Reading the interface between a minibinder and Imm1

The target is the immunity protein Imm1 from Actinopolyspora: MILNAVIHGTYHYGESPQQVEALINKVLYDLDPGTPWEAMAPGEDAYFSFATARHDADTFDWWPDNYLQIATNPRTGFGALTWTHTEERQVADSLYGHRWVSVNPRPPRDPAVIGDPGYPRWFHPAYTIPLDHVEAAIREFCRRGTGERPECILWSSDGDDLGRLYVDAHQYRAMLRNAA

The starting design is a 94-residue helical minibinder: MESEFNEAFKRGIQRIIRKLKYRADDPESKELIEELEEAVEREDEEKIIEVLAKFAKQLGPGIFHEIFLYLLSYSPYDFKYWKRFFKRVKKAAK

A model of the two together, with the target as the first chain:
């Protein structure tokens, strides 16, 4: 199994343990592309998936069955994860949607984790977790190499509910003022 | 299919436009974004594909891969539609 990563709109591959380790460290600490979004979007997201081959847009066989979205802000020490499966069949008695999100039972006040940088929108603080927990989940995902959802953190099916998942700049600033 | 997915398609393309504005702000890209916005307003799918194909050539495949994964996670129930749509964009970009 090969780690296929999309970071800043470019393809990266983890075929060796050293390559996987480098990609893990990059998404934890070095997602910020610098300019011109440096001041407005102090982090970006990345996508991890596992496949038997290297995938790119030219083959159109790169839509993985499962993938992990990773968003981090090392300046605040928080991040967020979503896990998505593209299987058409769902368990009938499950509350599971197609998209799962990390959940924090004790939301931080100002994690500042960008989840939708083009908008931009931030993850609601309830879905942001300490960077140590983000790291543990990413390392579990990469160690198993199957695309399965990591089990070492808490997850919610709220990932399909974008109204709960994200807040825009006005909402975020209002939340910071009201929490004081 | 067309009537059932018109609003979902429009919302998906509007999300694509926001991502493109985030990744590309040069004068040529801004002109293409205006063409894309106009095509969306008219629901001109063929023009939307044409403009997206120009973007794929200009910006490279990584940006569209990122957008594609975003759309899959955002609207997983529409993933077959988006997979087929992006194959059409790739064909037009050749």
């Amino acid at each position: 199994m090969i780690l296929n990563a999309v970071i800043h709109g470019t393809y990266h591959y983890g075929e060796s343990p050293q390559q996987v380790e480098a990609l893990i460290n990059k998404v934890l600490y070095d997602l910020d592309p610098g300019t011109p979004w440096e001041a407005m979007a102090p982090g970006e997201d990345a996508y991890f998936s596992f496949a038997t081959a290297r995938h790119d847009a030219d083959t159109f066989d790169w839509w993985p069955d499962n993938y992990l979205q990773i968003a981090t802000n090392p300046r605040t020490g928080f991040g967020a994860l979503t896990w998505t499966h593209t299987e058409e069949r769902q368990v009938a008695d499950s509350l599971y949607g197609h998209r799962w999100v990390s959940v924090n039972p004790r939301p931080p006040r100002d994690p500042a984790v960008i989840g939708d940088p083009g908008y931009p929108r931030w993850f609601h603080p309830a879905y942001t977790i300490p960077l140590d927990h983000v790291e543990a989940a990413i390392r579990e995902f990469c160690r198993r190499g199957t695309g399965e959802r990591p089990e070492c953190i808490l997850w919610s099916s709220d990932g399909d509910d974008l109204g709960r998942l994200y807040v825009d700049a006005h909402q975020y600033r209002a939340m910071l003022r009201n929490a004081a | 299919m067309e009537s059932e997915f018109n609003e979902a398609f429009k919302r998906g393309i509007q999300r694509i436009i926001r991502k493109l504005k985030y990744r590309a702000d040069d004068p040529e890209s801004k002109e293409l974004i205006e063409e894309l916005e106009e095509a969306v307003e008219r629901e001109d799918e063929e023009k939307i594909i044409e403009v997206l194909a120009k973007f794929a050539k200009q910006l490279g495949p990584g940006i569209f891969h990122e957008i594609f994964l975003y759309l899959l996670s955002y609207s997983p129930y529409d993933f077959k539609y988006w997979k087929r749509f992006f194959k059409r964009v790739k064909k037009a970009a050749k």

The site combines strands bearing Tyr47 and Tyr67 with loops bearing Phe60, Trp63 and Asp116. The binder meets it through helices 1, 4 and 5. All structures and binding effects here are computed, not measured. Each design is compared with the incumbent, the best so far, and mutations always refer to the binder.

What happens with Arg18 to Lys, Lys80 to Arg, Lys87 to Leu and Lys90 to Arg? Predicted binding is reduced. The original residues touch target Tyr119, Glu88, Trp63 and Phe60, respectively. The mutant cannot be placed reliably, so the cause stays open.

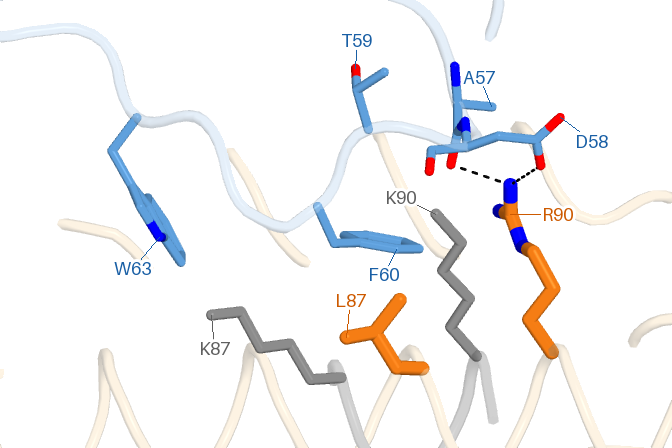
Lys90 to Arg and Lys87 to Leu near target Phe60 and Trp63, with old side chains gray, new ones orange and target residues blue. Each close-up shows one of several predicted models, with close polar atoms joined by dashes; only those that persist from model to model count as bonds in the text.

How about Tyr22 to Phe with Phe68 to His? This is a poorer predicted binder, with no dependable pose. Phe22 lacks the hydroxyl that hydrogen-bonds to target Glu44, and His68 offers target Trp63 a more polar ring. Either could matter.

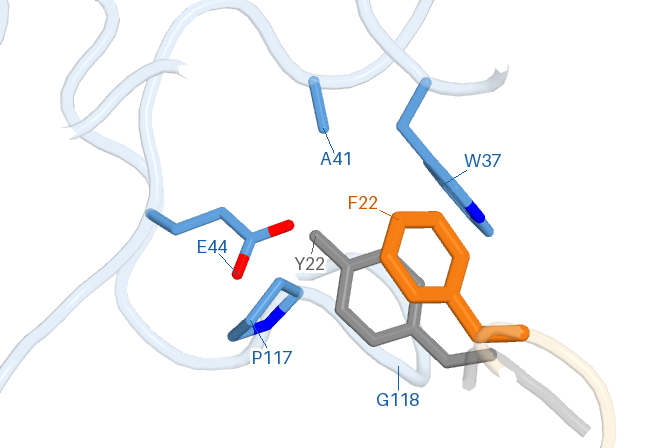
Tyr22 to Phe, overlaid on the earlier pose, near target Trp37 and Glu44.

What follows from Ala56 to Gln, His65 to Ala, Lys80 to Pro and Lys94 to Arg? The modelled interaction gets much stronger, making this the incumbent. Gln56, in helix 3, reaches target Thr59 and hydrogen-bonds to Phe60's backbone. Ala65 gives up a hydrogen bond to target Tyr11 but nestles against Val6, Tyr11 and Phe60, perhaps letting helix 4 sit closer. Pro80 loses the salt bridge to target Glu88, and Arg94 makes no lasting contact. The credit belongs to the set.

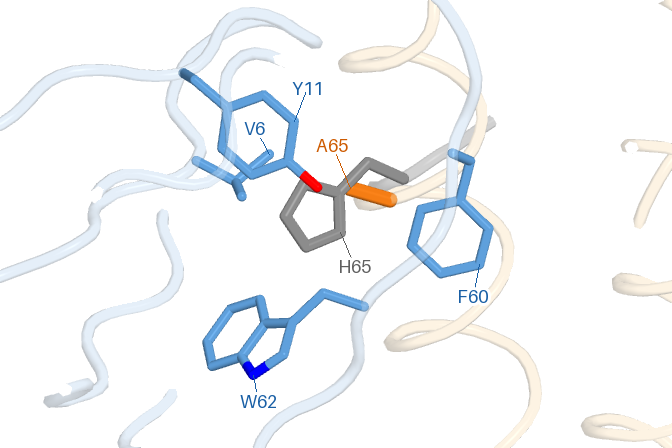
His65 to Ala among target Val6, Tyr11, Phe60 and Trp62.

Where do Arg18 to Glu and Leu69 to Pro lead? Predicted affinity decreases sharply, and the binder shifts. Glu18 still contacts target Tyr119, while Pro69 keeps Tyr47 and Tyr67 but loses Pro64. Proline lacks a backbone amide hydrogen and may distort helix 4.

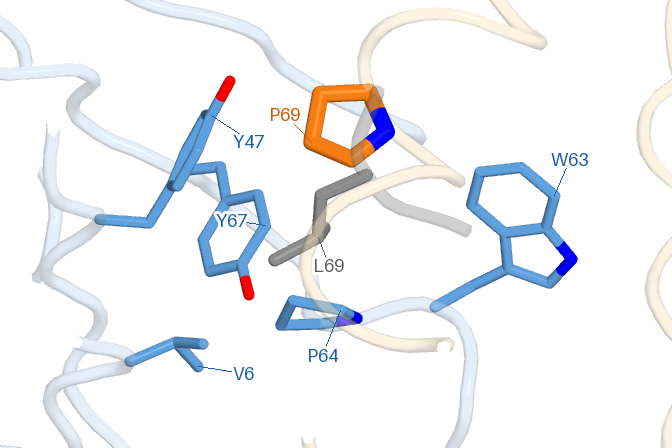
Leu69 to Pro beside target Tyr47, Pro64 and Tyr67.

What about Lys19 to Arg and Arg23 to Leu? Predicted binding is essentially unchanged, so the incumbent stays. Lys19 only grazes target Pro117, whereas Arg19 forms salt bridges with Asp45 and Asp116. Leu23 keeps target His8 but surrenders the bridge to Glu44. Gain and loss may cancel.

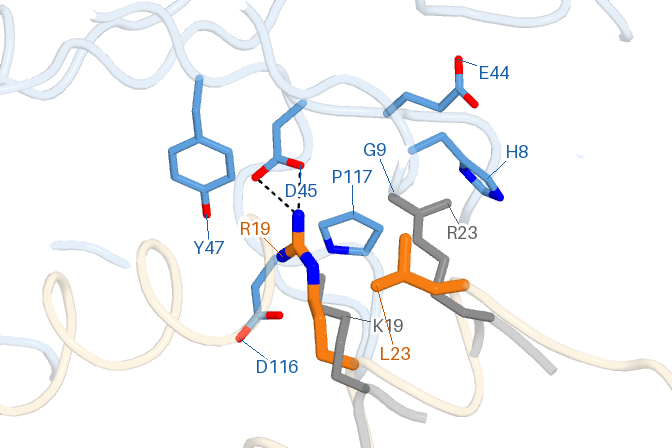
Lys19 to Arg and Arg23 to Leu near target Glu44, Asp45 and Asp116.

Suppose we combine Arg18 to Asp, Gln56 to His, Leu72 to Glu and Phe86 to Asp? The result is a far poorer predicted binder, with no trustworthy placement. Acids replace the hydrophobic partners of target Tyr67 and Phe60, and burying charge there is plausibly costly.

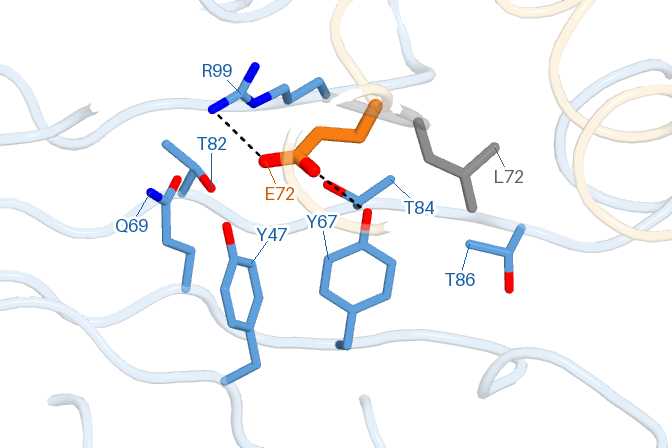
Leu72 to Glu near target Tyr67, Thr84 and Thr86.

What do Leu69 to Phe and Leu72 to Ile do in helix 4? Predicted affinity increases, and this becomes the incumbent. Phe69 retains target Tyr47 and Tyr67 and adds Val6 and Trp63, suggesting that the ring fills this aromatic hollow better. Ile72 only brushes target Tyr67 and its surroundings. Gln56's backbone hydrogen bond disappears, so it seems dispensable.

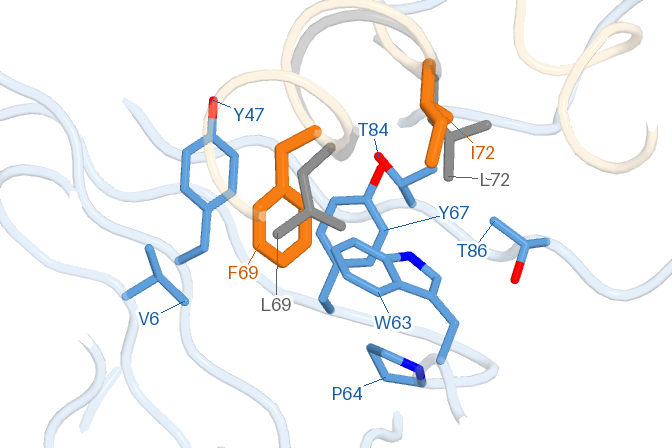
Leu69 to Phe and Leu72 to Ile against target Tyr47, Trp63 and Tyr67.

And Lys19 to Val, Pro61 to Val, Ile72 to Val and Phe86 to Tyr? The modelled interaction gets much weaker, and the pose is uncertain. Lys19 and Ile72 make only glancing contacts beforehand, while Pro61 meets target Asp56 and Phe86 meets Phe60. Valine's modest helix propensity might contribute, but no culprit is isolated.

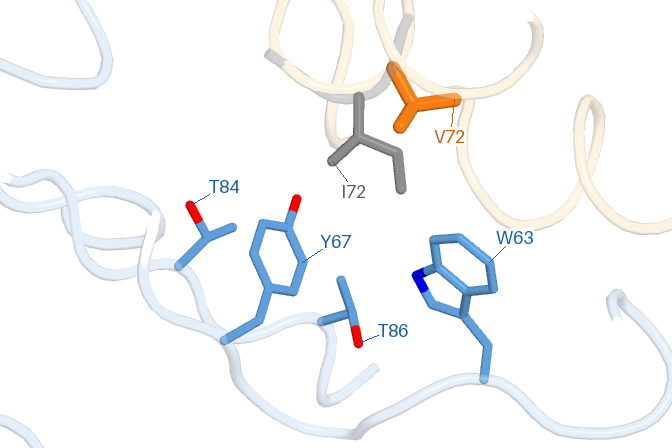
Ile72 to Val, overlaid on the earlier pose, near target Trp63 and Tyr67.

How do Tyr70 to Lys and Tyr77 to Lys fare? Predicted binding is improved, and both are carried forward. Tyr70 hydrogen-bonds to target Asp116. Lys70 stays against that residue, forms a salt bridge with Asp45, and hydrogen-bonds to Tyr47 and Gly115's backbone. A flexible cation seems suited to this acidic patch, where binder Lys19 now also pairs with Asp116. Lys77, in a loop, loses target Leu95 and hardly reaches His98.

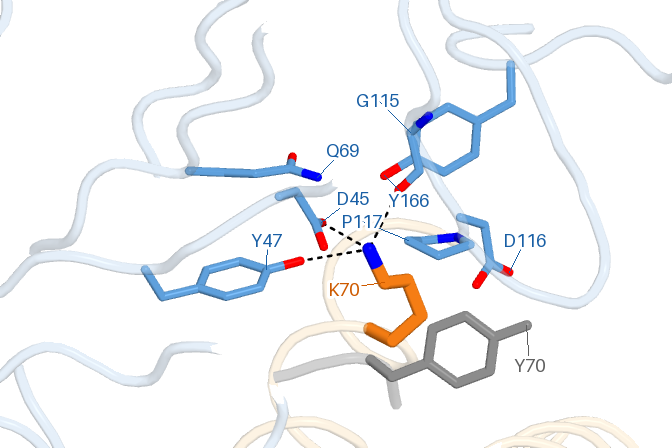
Tyr70 to Lys among target Asp45, Tyr47, Gly115 and Asp116.

What comes of Ser73 to Asp with Phe79 to Ala? Predicted affinity decreases. Asp73 trades a hydrogen bond to target Tyr166 for bonds to Tyr47 and Tyr67, while Ala79 keeps Thr86 but loses Trp63. The new polar contacts may not repay the lost aromatic packing or the cost of stripping water from an acid.

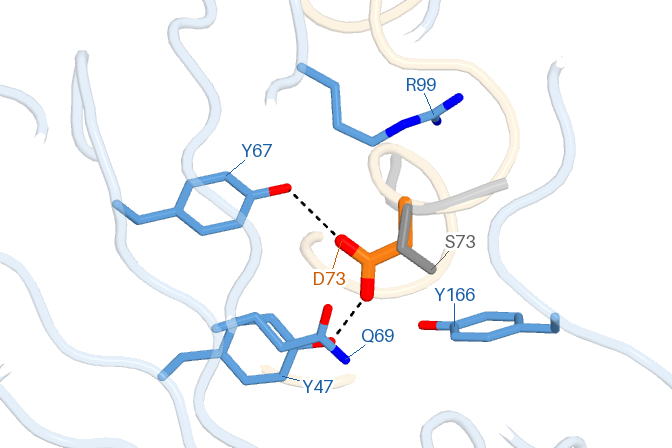
Ser73 to Asp near target Tyr47, Tyr67 and Tyr166.

What if we make Arg23 to Glu and Phe86 to Leu? Predicted binding is greatly reduced, and the pose moves. Glu23 leaves target His8 and Glu44 for Trp37, and Leu86 leaves Phe60 for Trp63. Repulsion from Glu44 could help explain why helix 1 also loses its contact with target Tyr119.

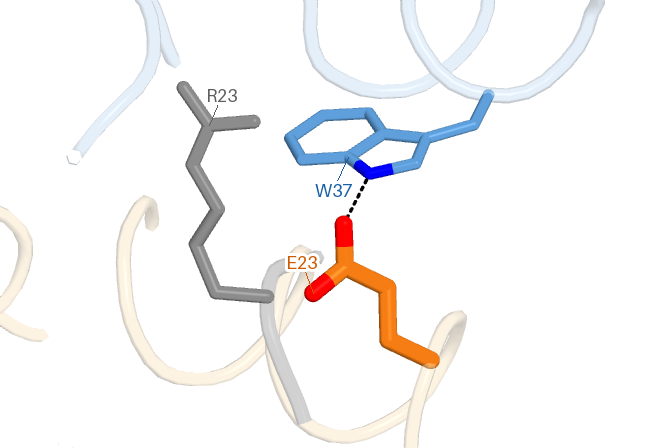
Arg23 to Glu near target Trp37, with the old binder overlaid on the new pose.

What happens when Tyr74 to Thr accompanies Phe79 to Ala? The modelled interaction gets far weaker as the binder repositions. Tyr74 hydrogen-bonds to target Asp116 and rests against Tyr166, whereas the shorter Thr74 touches Leu162 instead. Ala79 has no stable contact. Both rings may help seat the binder.

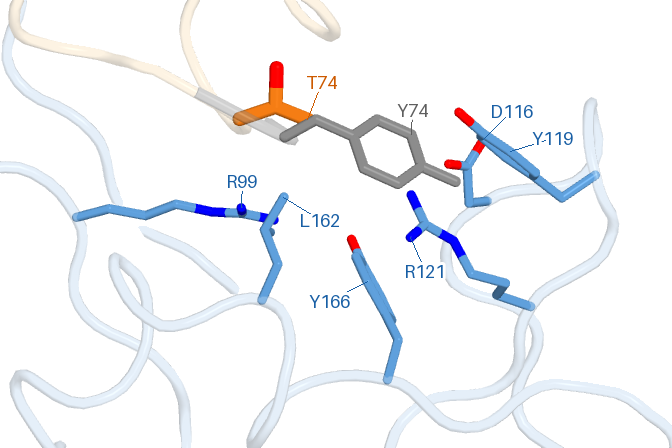
Tyr74 to Thr near target Asp116, Leu162 and Tyr166.

How does the interface respond to Tyr22 to Lys and Phe69 to Tyr? Predicted affinity falls steeply, with a shifted pose. Lys22 holds none of tyrosine's contacts with target Trp37, Glu44, Pro117 and Gly118. Tyr69 keeps its neighbours apart from target Pro64, so the loss at position 22 looks more suspect, though burying a hydroxyl could also hurt.

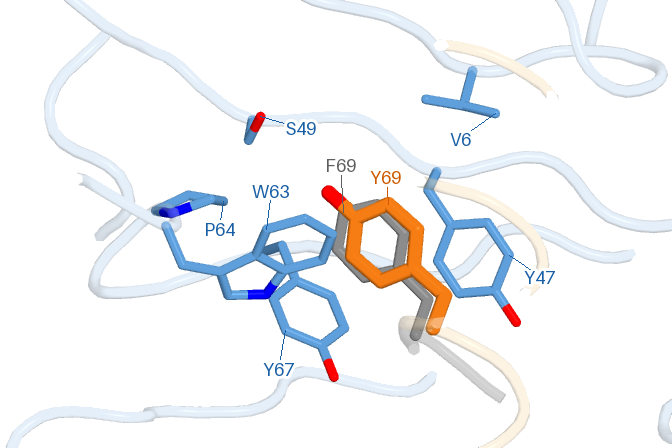
Phe69 to Tyr among target Val6, Tyr47, Trp63 and Tyr67.

What of Lys77 to Asp with Phe86 to Ala? This is a much poorer predicted binder. Asp77 loses a faint contact with target His98, and Ala86 touches Phe60 and Trp63 in an altered pose. Binder Lys19 parts from target Asp116, which the local contacts do not readily explain.

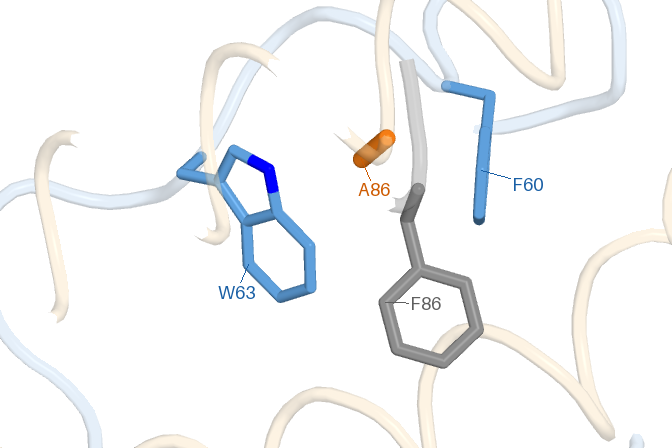
Phe86 to Ala beside target Phe60 and Trp63.

Where do we land with Phe69 to Ala and Phe86 to Lys? Predicted binding is sharply reduced, and no clear pose emerges. Alanine probably leaves a cavity between target Tyr47, Trp63 and Tyr67, while lysine brings a charge to Phe60's nonpolar face.

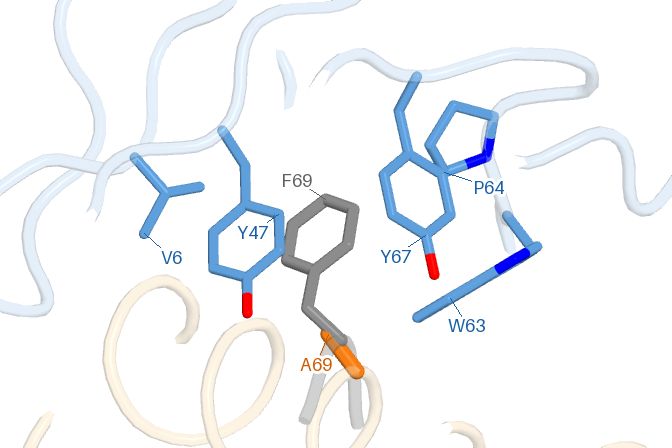
Phe69 to Ala among target Tyr47, Trp63 and Tyr67.

What results from Arg23 to Ile and Phe68 to Leu? The modelled interaction gets much weaker. Ile23 loses target His8 and Glu44, and Leu68 keeps Trp63 but loses Phe60. Leu23 was tolerated alongside Arg19, so the missing salt bridge may be only part of the explanation.

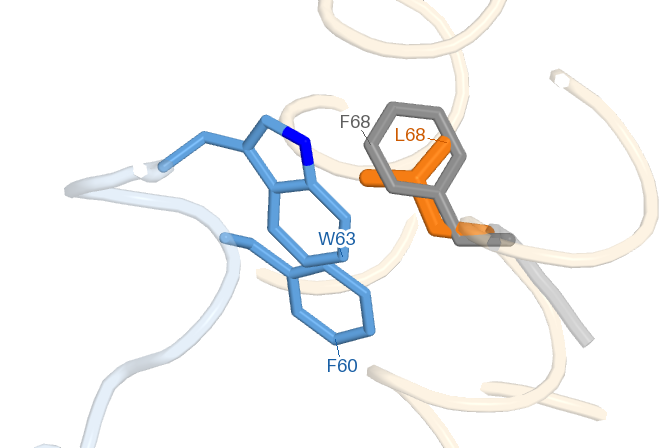
Phe68 to Leu beside target Phe60 and Trp63.

What about Arg18 to Asp with Phe86 to Trp? Predicted affinity decreases greatly. Asp18 still touches target Tyr119 but loses the hydrogen bond, and Trp86 stays on Phe60. Binder Tyr74 loses its packing against target Asp116 and Tyr166. An acid may suit this already acidic region poorly, though tryptophan's bulk is also a candidate.

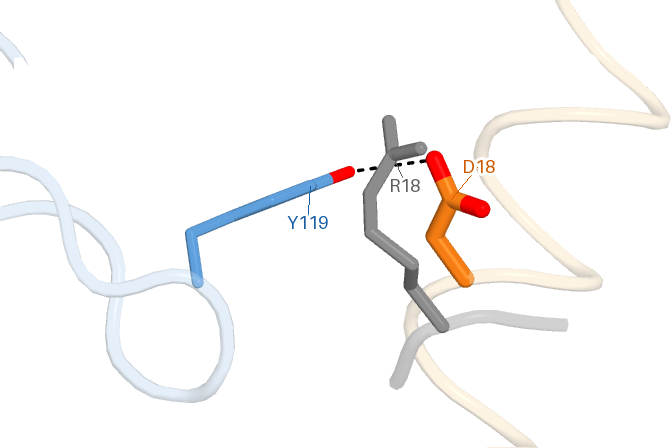
Arg18 to Asp beside target Tyr119.

The best design overall, a far better predicted binder than the start, carries Gln56, Ala65, Phe69, Lys70, Ile72, Lys77, Pro80 and Arg94: MESEFNEAFKRGIQRIIRKLKYRADDPESKELIEELEEAVEREDEEKIIEVLAKFQKQLGPGIFAEIFFKLISYSPKDFPYWKRFFKRVKKAAR

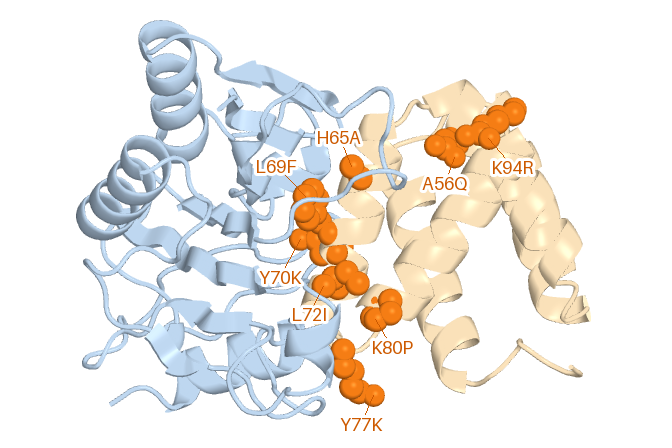
The final complex, with the target pale blue, the binder pale orange and side chains that differ from the start as orange spheres.

So what does Imm1 want? The predictions favor a hydrophobic centre on helix 4: a small residue at 65 against target Tyr11, Phe68 against Phe60 and Trp63, and Phe69 between Tyr47, Trp63 and Tyr67. Binder Phe79 and Phe86 extend this surface along helix 5. Beside it, they favor cations at binder positions 19, 23 and 70, facing target Asp116, Glu44 and Asp45, with Arg18 against Tyr119. Binder Tyr22 and Tyr74 combine ring packing with hydrogen bonds to target acids.

The predictions discourage acids at binder positions 18, 23 and 72, proline or alanine at 69, and replacing Phe86. Since the mutations always come in groups, these preferences are inferences from combinations.